Engineer: The target is a carrier domain-containing protein from Streptomycetaceae, possibly just one domain of it.

Target sequence: MPTREELAATVRTVVSDVLGADPEELRERTSLAEEYGIDSLELMEVGARLERTLRLRIDPDDLLSARDLGHAVDLLHARLADPATAAPGSRTADAVITLTPPAPAPVPTPAVPAPGGPA

Starting minibinder: SPPPLREMEIKVTVPKNINLDKVKERLEEIGRKFLERQGEEGYEVDITIEELKKEEKYKEINIKVKAPMSDDWAKLLLRAGIPEIVKELAKEQ

The two are predicted to dock like this:
Amino acid sequence: MPTREELAATVRTVVSDVLGADPEELRERTSLAEEYGIDSLELMEVGARLERTLRLRIDPDDLLSARDLGHAVDLLHARLADPATAAPGSRTADAVITLTPPAPAPVPTPAVPAPGGPA
Amino acid sequence: SPPPLREMEIKVTVPKNINLDKVKERLEEIGRKFLERQGEEGYEVDITIEELKKEEKYKEINIKVKAPMSDDWAKLLLRAGIPEIVKELAKEQ
């Protein structure tokens, strides 16, 4: 099982290859979304390459929830340390996701004006 | 060997004015390119979108993917791809 340092080096290599970035410039606090504009195809390719290289399943939730490179490495490392929690998370249906417009628009709640609007 | 077709679907809320035909097209393109990079050429990614509810500024939609990819990758396609596409389409208005 790789150490965290070995895992981090692997992740940096894969990410740099997919994005065309210098692996020396990818740091623990690097946000791939904010600093490199990683798109969904690139993220899927990173995940697939990591699965092949590490010979483990990668949960998409880990890739989607990682705020930076180091967080992604931490999540993956935890999966390697505890295979029981990394059991295949096959889902066949019914994921519900709420998407909002880009940052300036708040998520609407059921705040359609009530009949009791102010006078 | 040909992987089995799998289905994954999600419900999402998007801005009311988003062009769903373009969402479909771009998701299919991302999925197809992913499969090609995995060596799975010649397979189709079929995205189906159904409008469920409409509100003043938003609408709820159901998006289904049928593709020869594991549920994990289908989930990632939808969960990463849809916000990306919606964000890009909102800029084009």
């Amino acid at each position: 099982m790789p150490t965290r340092e070995e895992l981090a080096a692997t992740v940096r290599t894969v990410v740099s290859d997919v994005l065309g970035a210098d692996p020396e410039e990818l740091r623990e606090r690097t946000s791939l979304a904010e600093e490199y504009g990683i798109d969904s195809l690139e993220l899927m390719e990173v995940g697939a390459r990591l699965e092949r290289t590490l010979r483990l399943r990668i949960d998409p939730d880990d890739l989607l929830s990682a705020r930076d490179l180091g967080h992604a490495v931490d999540l993956l490392h935890a999966r390697l340390a505890d295979p029981a929690t990394a059991a295949p998370g096959s889902r066949t249906a019914d994921a519900v996701i709420t998407l909002t417009p880009p940052a300036p628009a708040p998520v609407p709640t059921p705040a359609v004006p009530a009949p009791g609007g102010p006078a | 060997s040909p992987p089995p077709l799998r289905e994954m679907e999600i419900k999402v809320t998007v801005p009311k004015n988003i062009n769903l035909d373009k969402v479909k097209e771009r998701l299919e393109e991302i999925g197809r390119k992913f499969l090609e990079r995995q060596g799975e050429e010649g397979y189709e990614v079929d995205i189906t979108i159904e409008e469920l509810k409409k509100e003043e500024k938003y609408k709820e939609i159901n998006i289904k993917v049928k593709a020869p990819m594991s549920d994990d990758w289908a989930k990632l396609l939808l969960r990463a791809g849809i916000p990306e596409i919606v964000k890009e389409l909102a800029k084009e208005q």

Where is the site?

Analyst: Mainly on the target's helices, from Ser40 to Arg52 and Pro60 to Leu64, with the binder's two helices lying against them. Every structure and binding effect here comes from computation, not experiment.

Engineer: Take L76K. Leu76, on the binder's second helix, packs against the target's Leu43, Met44, Pro60 and Leu64.

Analyst: It is predicted to destabilize the complex severely, leaving no reliable pose. Burying a charge in that nonpolar patch is probably costly.

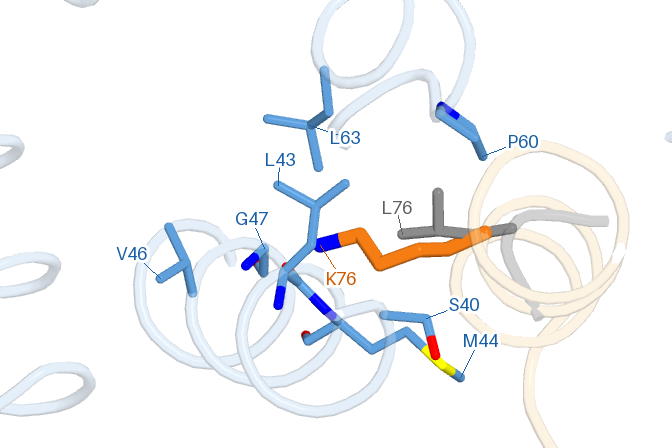
L76K overlaid on the earlier pose near Leu43, Met44 and Pro60, with the old side chain gray, the new one orange and target residues blue. Each close-up shows one of several predicted models, with close polar atoms joined by dashes; the text counts only contacts that most of the models share.

Engineer: And K33G/E84K? Lys33, on the first helix, touches the target's Leu41. Glu84, on the second, hydrogen-bonds to Ser40's side chain and backbone and lies against the similarly charged Asp39.

Analyst: This mutant is predicted to bind far worse, and its placement is uncertain. Glycine may loosen the helix, while lysine's amine cannot accept hydrogen bonds. Either could be responsible.

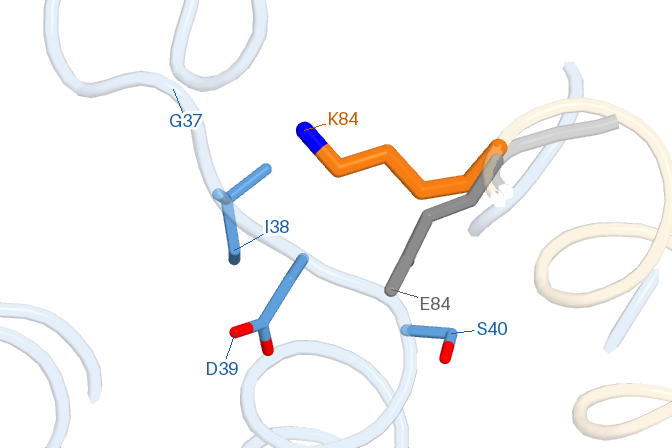
E84K overlaid on the earlier pose beside the target's Asp39 and Ser40.

Engineer: What about E84Q alone, at that same Ser40 contact?

Analyst: It is expected to hurt. Gln84 keeps the hydrogen bonds and Asp39 packing without the like charge, so the contacts don't explain the loss. Perhaps a carboxylate accepts those bonds more strongly than an amide.

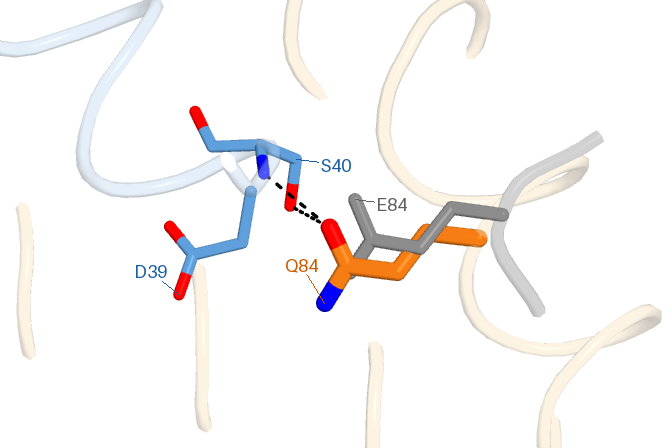
E84Q beside the target's Asp39 and Ser40.

Engineer: Next is K11Y/K75N. Lys11, on the first strand, grazes the target's Ile97, and Lys75, on the second helix, forms a salt bridge with its Asp61.

Analyst: The pair is predicted to impair binding greatly, and no dependable pose emerges. Asparagine suits helices poorly and cannot form that bridge, but its effect is inseparable from tyrosine's.

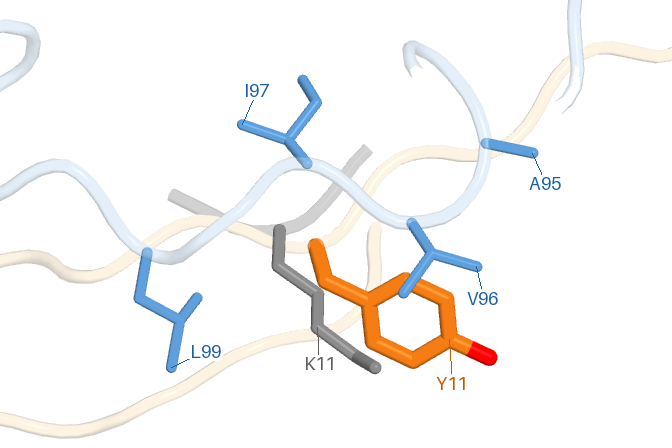
K11Y near the target's Val96, Ile97 and Leu99.

Engineer: How does E84L fare, replacing the glutamate bonded to Ser40?

Analyst: It is predicted to bind much more weakly, with no convincing placement. Leucine's side chain cannot hydrogen-bond, which probably leaves Ser40 without its partner.

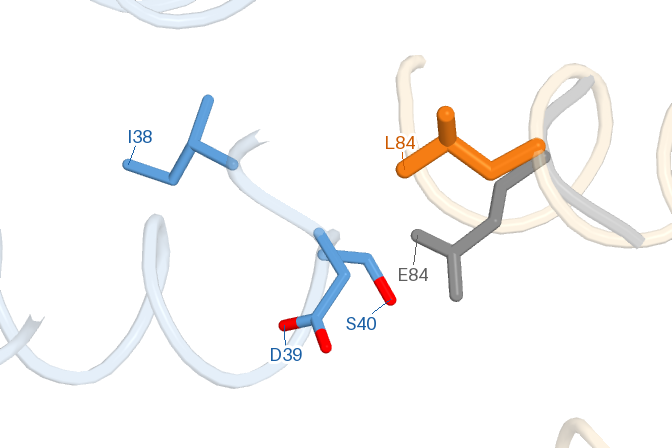
E84L overlaid on the earlier pose near the target's Asp39 and Ser40.

Engineer: And A80F? Ala80, on the second helix, also rests against Ser40.

Analyst: Phenylalanine is expected to hurt badly. The pose becomes unreliable, plausibly because the ring needs more room than this close approach allows.

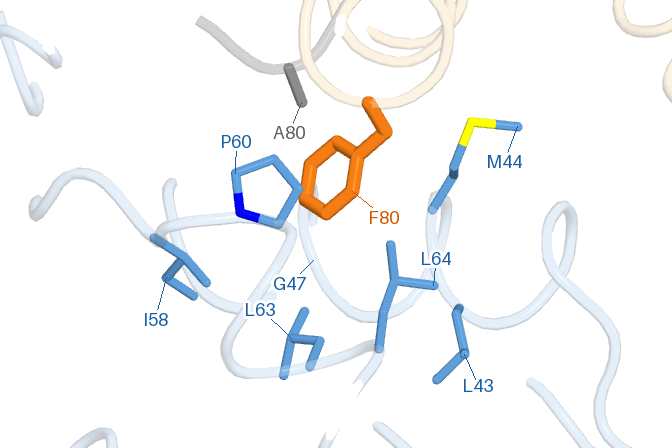
A80F with the target's Leu43, Met44, Pro60 and Leu64.

Engineer: Consider P15N/D72E. Pro15, on the first strand, has no lasting target contact. Asp72, on the second helix, touches the target's Pro60 and sits near the negative Glu51.

Analyst: The mutant is predicted to bind worse. Asn15 stays clear of the target, and Glu72 keeps Pro60 while escaping Glu51. The binder shifts, so Trp73 gains Pro60 but Leu76 loses Leu43. That lost packing may matter, though either substitution could cause it.

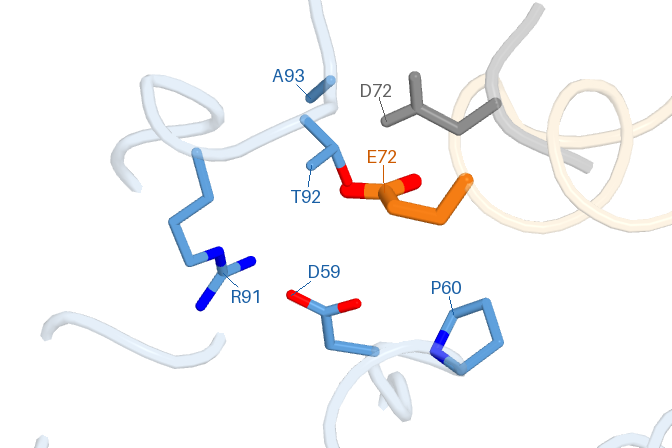
D72E near the target's Asp59 and Pro60, with the old binder overlaid on the new pose.

Engineer: What of R37Q/E84I? Arg37, on the first helix, lies against the target's Leu41 and Glu45, and Glu84 bonds to Ser40.

Analyst: Together they are predicted to destabilize the complex greatly, with no trustworthy pose. Isoleucine lacks hydrogen-bonding groups just as leucine does, which could suffice. Gln37's share is unknown.

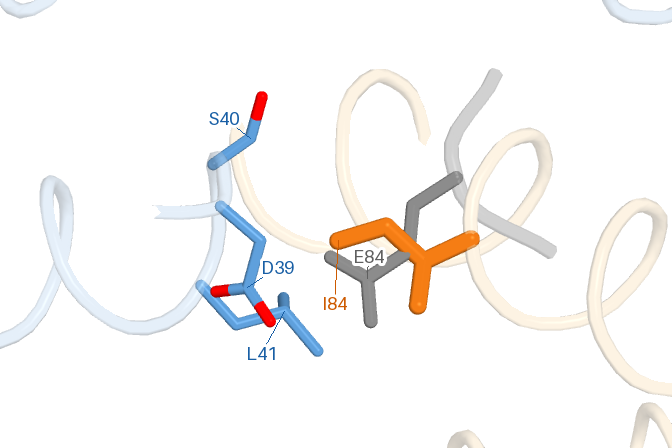
E84I beside the target's Asp39, Ser40 and Leu41.

Engineer: And L77W/G81Y, on the second helix? Leu77 contacts the target's Met44, and Gly81 only brushes Ser40.

Analyst: This is predicted to bind far more weakly, and its position is unresolved. One or both rings may crowd the target's helix.

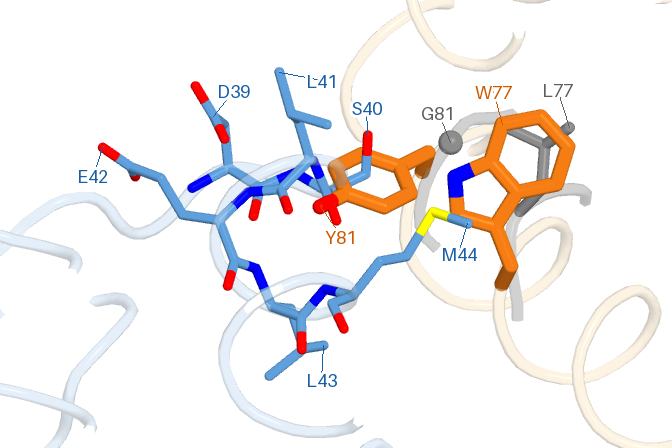
L77W/G81Y overlaid on the earlier pose near the target's Ser40, Leu41 and Met44.

Engineer: How about K33V/E84D, changing the binder's contacts with Leu41 and Ser40?

Analyst: It is predicted to impair binding severely. In a shifted pose Val33 still touches Leu41, but Asp84 keeps only the bond to Ser40's backbone. Aspartate may be too short, although valine could contribute. The starting binder remains the best design so far.

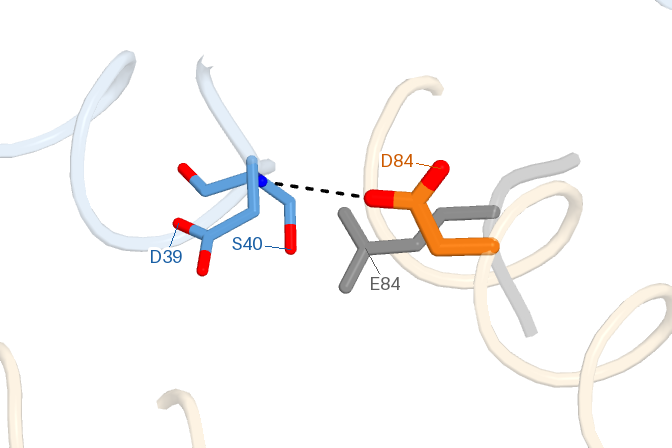
E84D beside the target's Asp39 and Ser40.

Engineer: Take R79K. Arg79, on the second helix, forms a salt bridge with the target's Asp61 and packs against Leu64.

Analyst: It is predicted to improve binding and becomes the best design so far. Lys79 keeps both contacts as the pose shifts, so they don't account for the gain. Its slimmer tip may simply fit more easily.

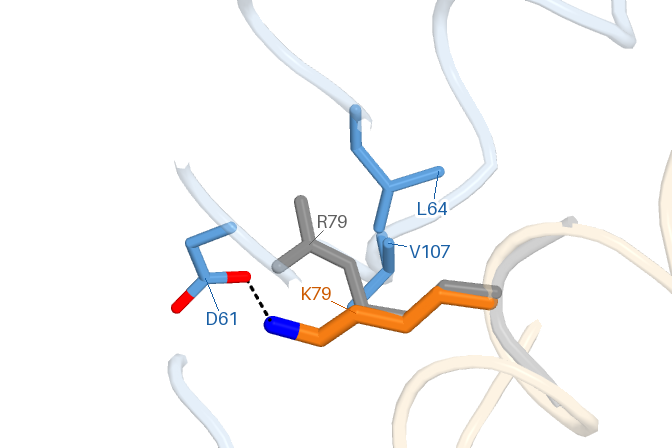
R79K near the target's Asp61 and Leu64, with the old binder overlaid on the new pose.

Engineer: On that design, what does R37N/K79W do? Arg37 touches Leu41 and Glu45, and Lys79 meets Asp61 and Leu64.

Analyst: The pair is expected to hurt. The binder moves, and Asn37 hydrogen-bonds to Glu45 but loses Leu41, while Trp79 keeps Leu64 without the salt bridge. Removing positive charges beside acidic target residues may be the cost, so Arg37 and Lys79 stay.

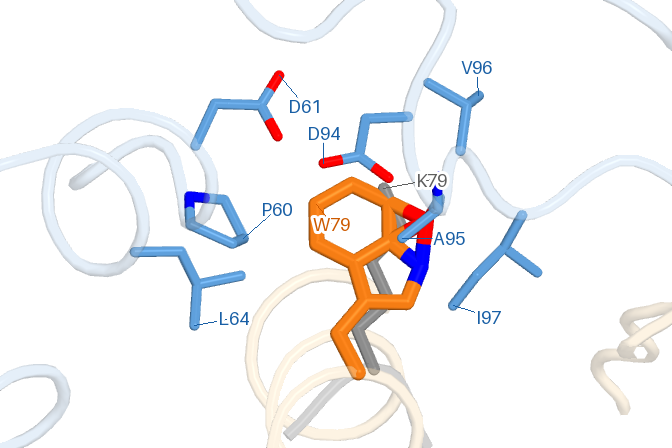
K79W near the target's Asp61 and Leu64, with the old binder overlaid on the new pose.

Engineer: And T13I? Thr13, on the first strand, skims the target's Pro106.

Analyst: Predicted binding is about the same, so it isn't kept. In a shifted pose, Ile13 packs against Thr98 and makes a backbone hydrogen bond with Leu99. This proline-rich tail of the target may be too flexible to offer much.

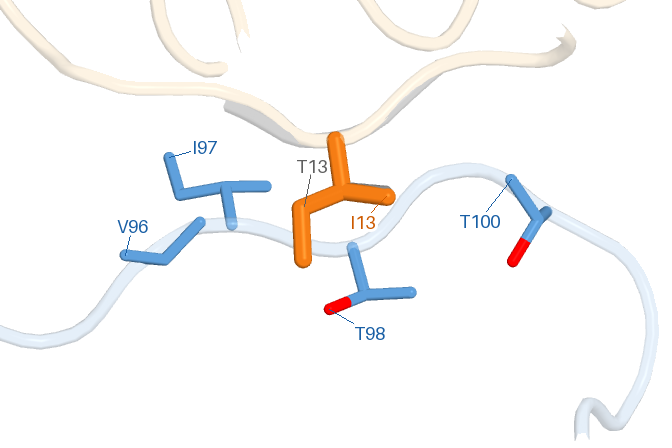
T13I near the target's Ile97, Thr98 and Thr100, with the old binder overlaid on the new pose.

Engineer: What about L76A, replacing the leucine against Leu43, Met44, Pro60 and Leu64?

Analyst: It is predicted to bind much worse, with no credible pose. Alanine probably leaves a cavity. Alongside L76K, this suggests the patch needs both bulk and nonpolar character.

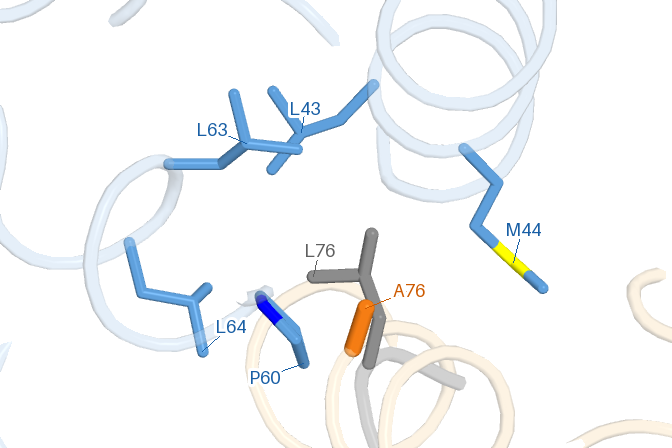
L76A overlaid on the earlier pose among the target's Leu43, Met44, Pro60 and Leu64.

Engineer: And K91Q? Lys91, late in the second helix, makes no consistent target contact.

Analyst: Binding is predicted to be essentially unchanged, and Lys91 stays. The pose moves, but Gln91 also finds no steady partner, as expected outside the interface.

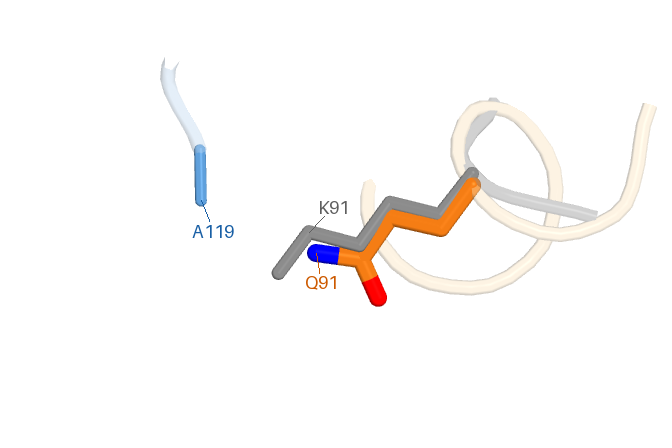
K91Q with the target's Ala119, the old binder overlaid on the new pose.

Engineer: Now W73M/K75L, on the second helix. Trp73 lies against the target's Gly47, Ala48 and Glu51, while Lys75 touches Pro60 and pairs with Asp61.

Analyst: This mutant is predicted to bind far more tightly, and both substitutions are kept. Met73 packs against Met44, Gly47 and Ala48, and Leu75 keeps Pro60 without the salt bridge. As the binder shifts, its Met69 reaches Met44 and its Asp72 touches Glu51. Flexible methionine may settle closer than tryptophan, and leucine suits proline's nonpolar ring, but neither can be credited alone.

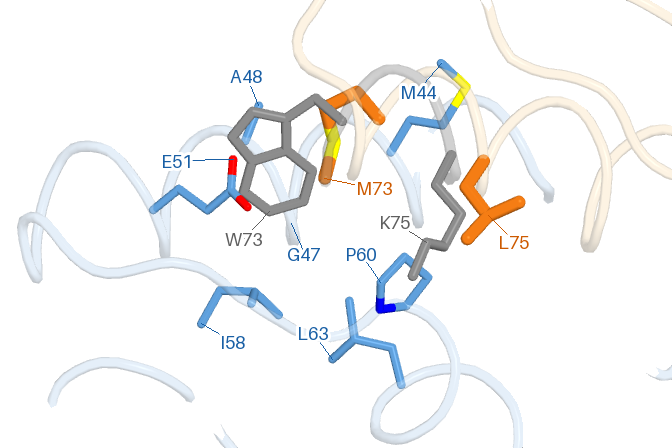
W73M/K75L among the target's Met44, Gly47, Ala48, Glu51 and Pro60.

Engineer: Which design is best overall?

Analyst: W73M/K75L/R79K, predicted to bind far better than the start, with a confidently modelled interface.

Final sequence: SPPPLREMEIKVTVPKNINLDKVKERLEEIGRKFLERQGEEGYEVDITIEELKKEEKYKEINIKVKAPMSDDMALLLLKAGIPEIVKELAKEQ

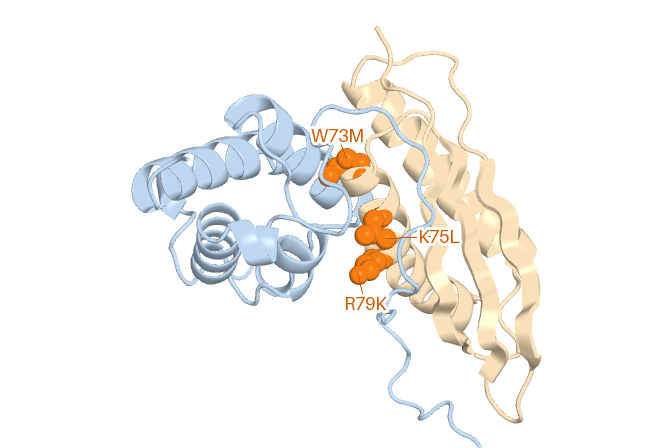
The whole final complex, with the target pale blue, the binder pale orange and the side chains changed by W73M/K75L/R79K as orange spheres.

Engineer: So what does this target want?

Analyst: The predictions favor nonpolar packing with polar contacts at its edges, mostly from the binder's second helix. Leu76 fills the patch formed by the target's Leu43, Met44, Pro60 and Leu64, and Met73 and Leu75 are favored as a pair beside it. Position 79 does best with lysine facing Asp61, and position 84 with glutamate bonded to Ser40, despite nearby Asp39. On the first helix, Phe34 covers Met44 and Ala48 and Gln38 bonds to Glu45 and Arg52, though neither is varied here.

The predictions argue against charging or shrinking position 76, replacing Glu84, or putting a large ring at 80 or at 77 and 81 together. The substitutions at 13 and 91, away from the main site, offer no predicted gain.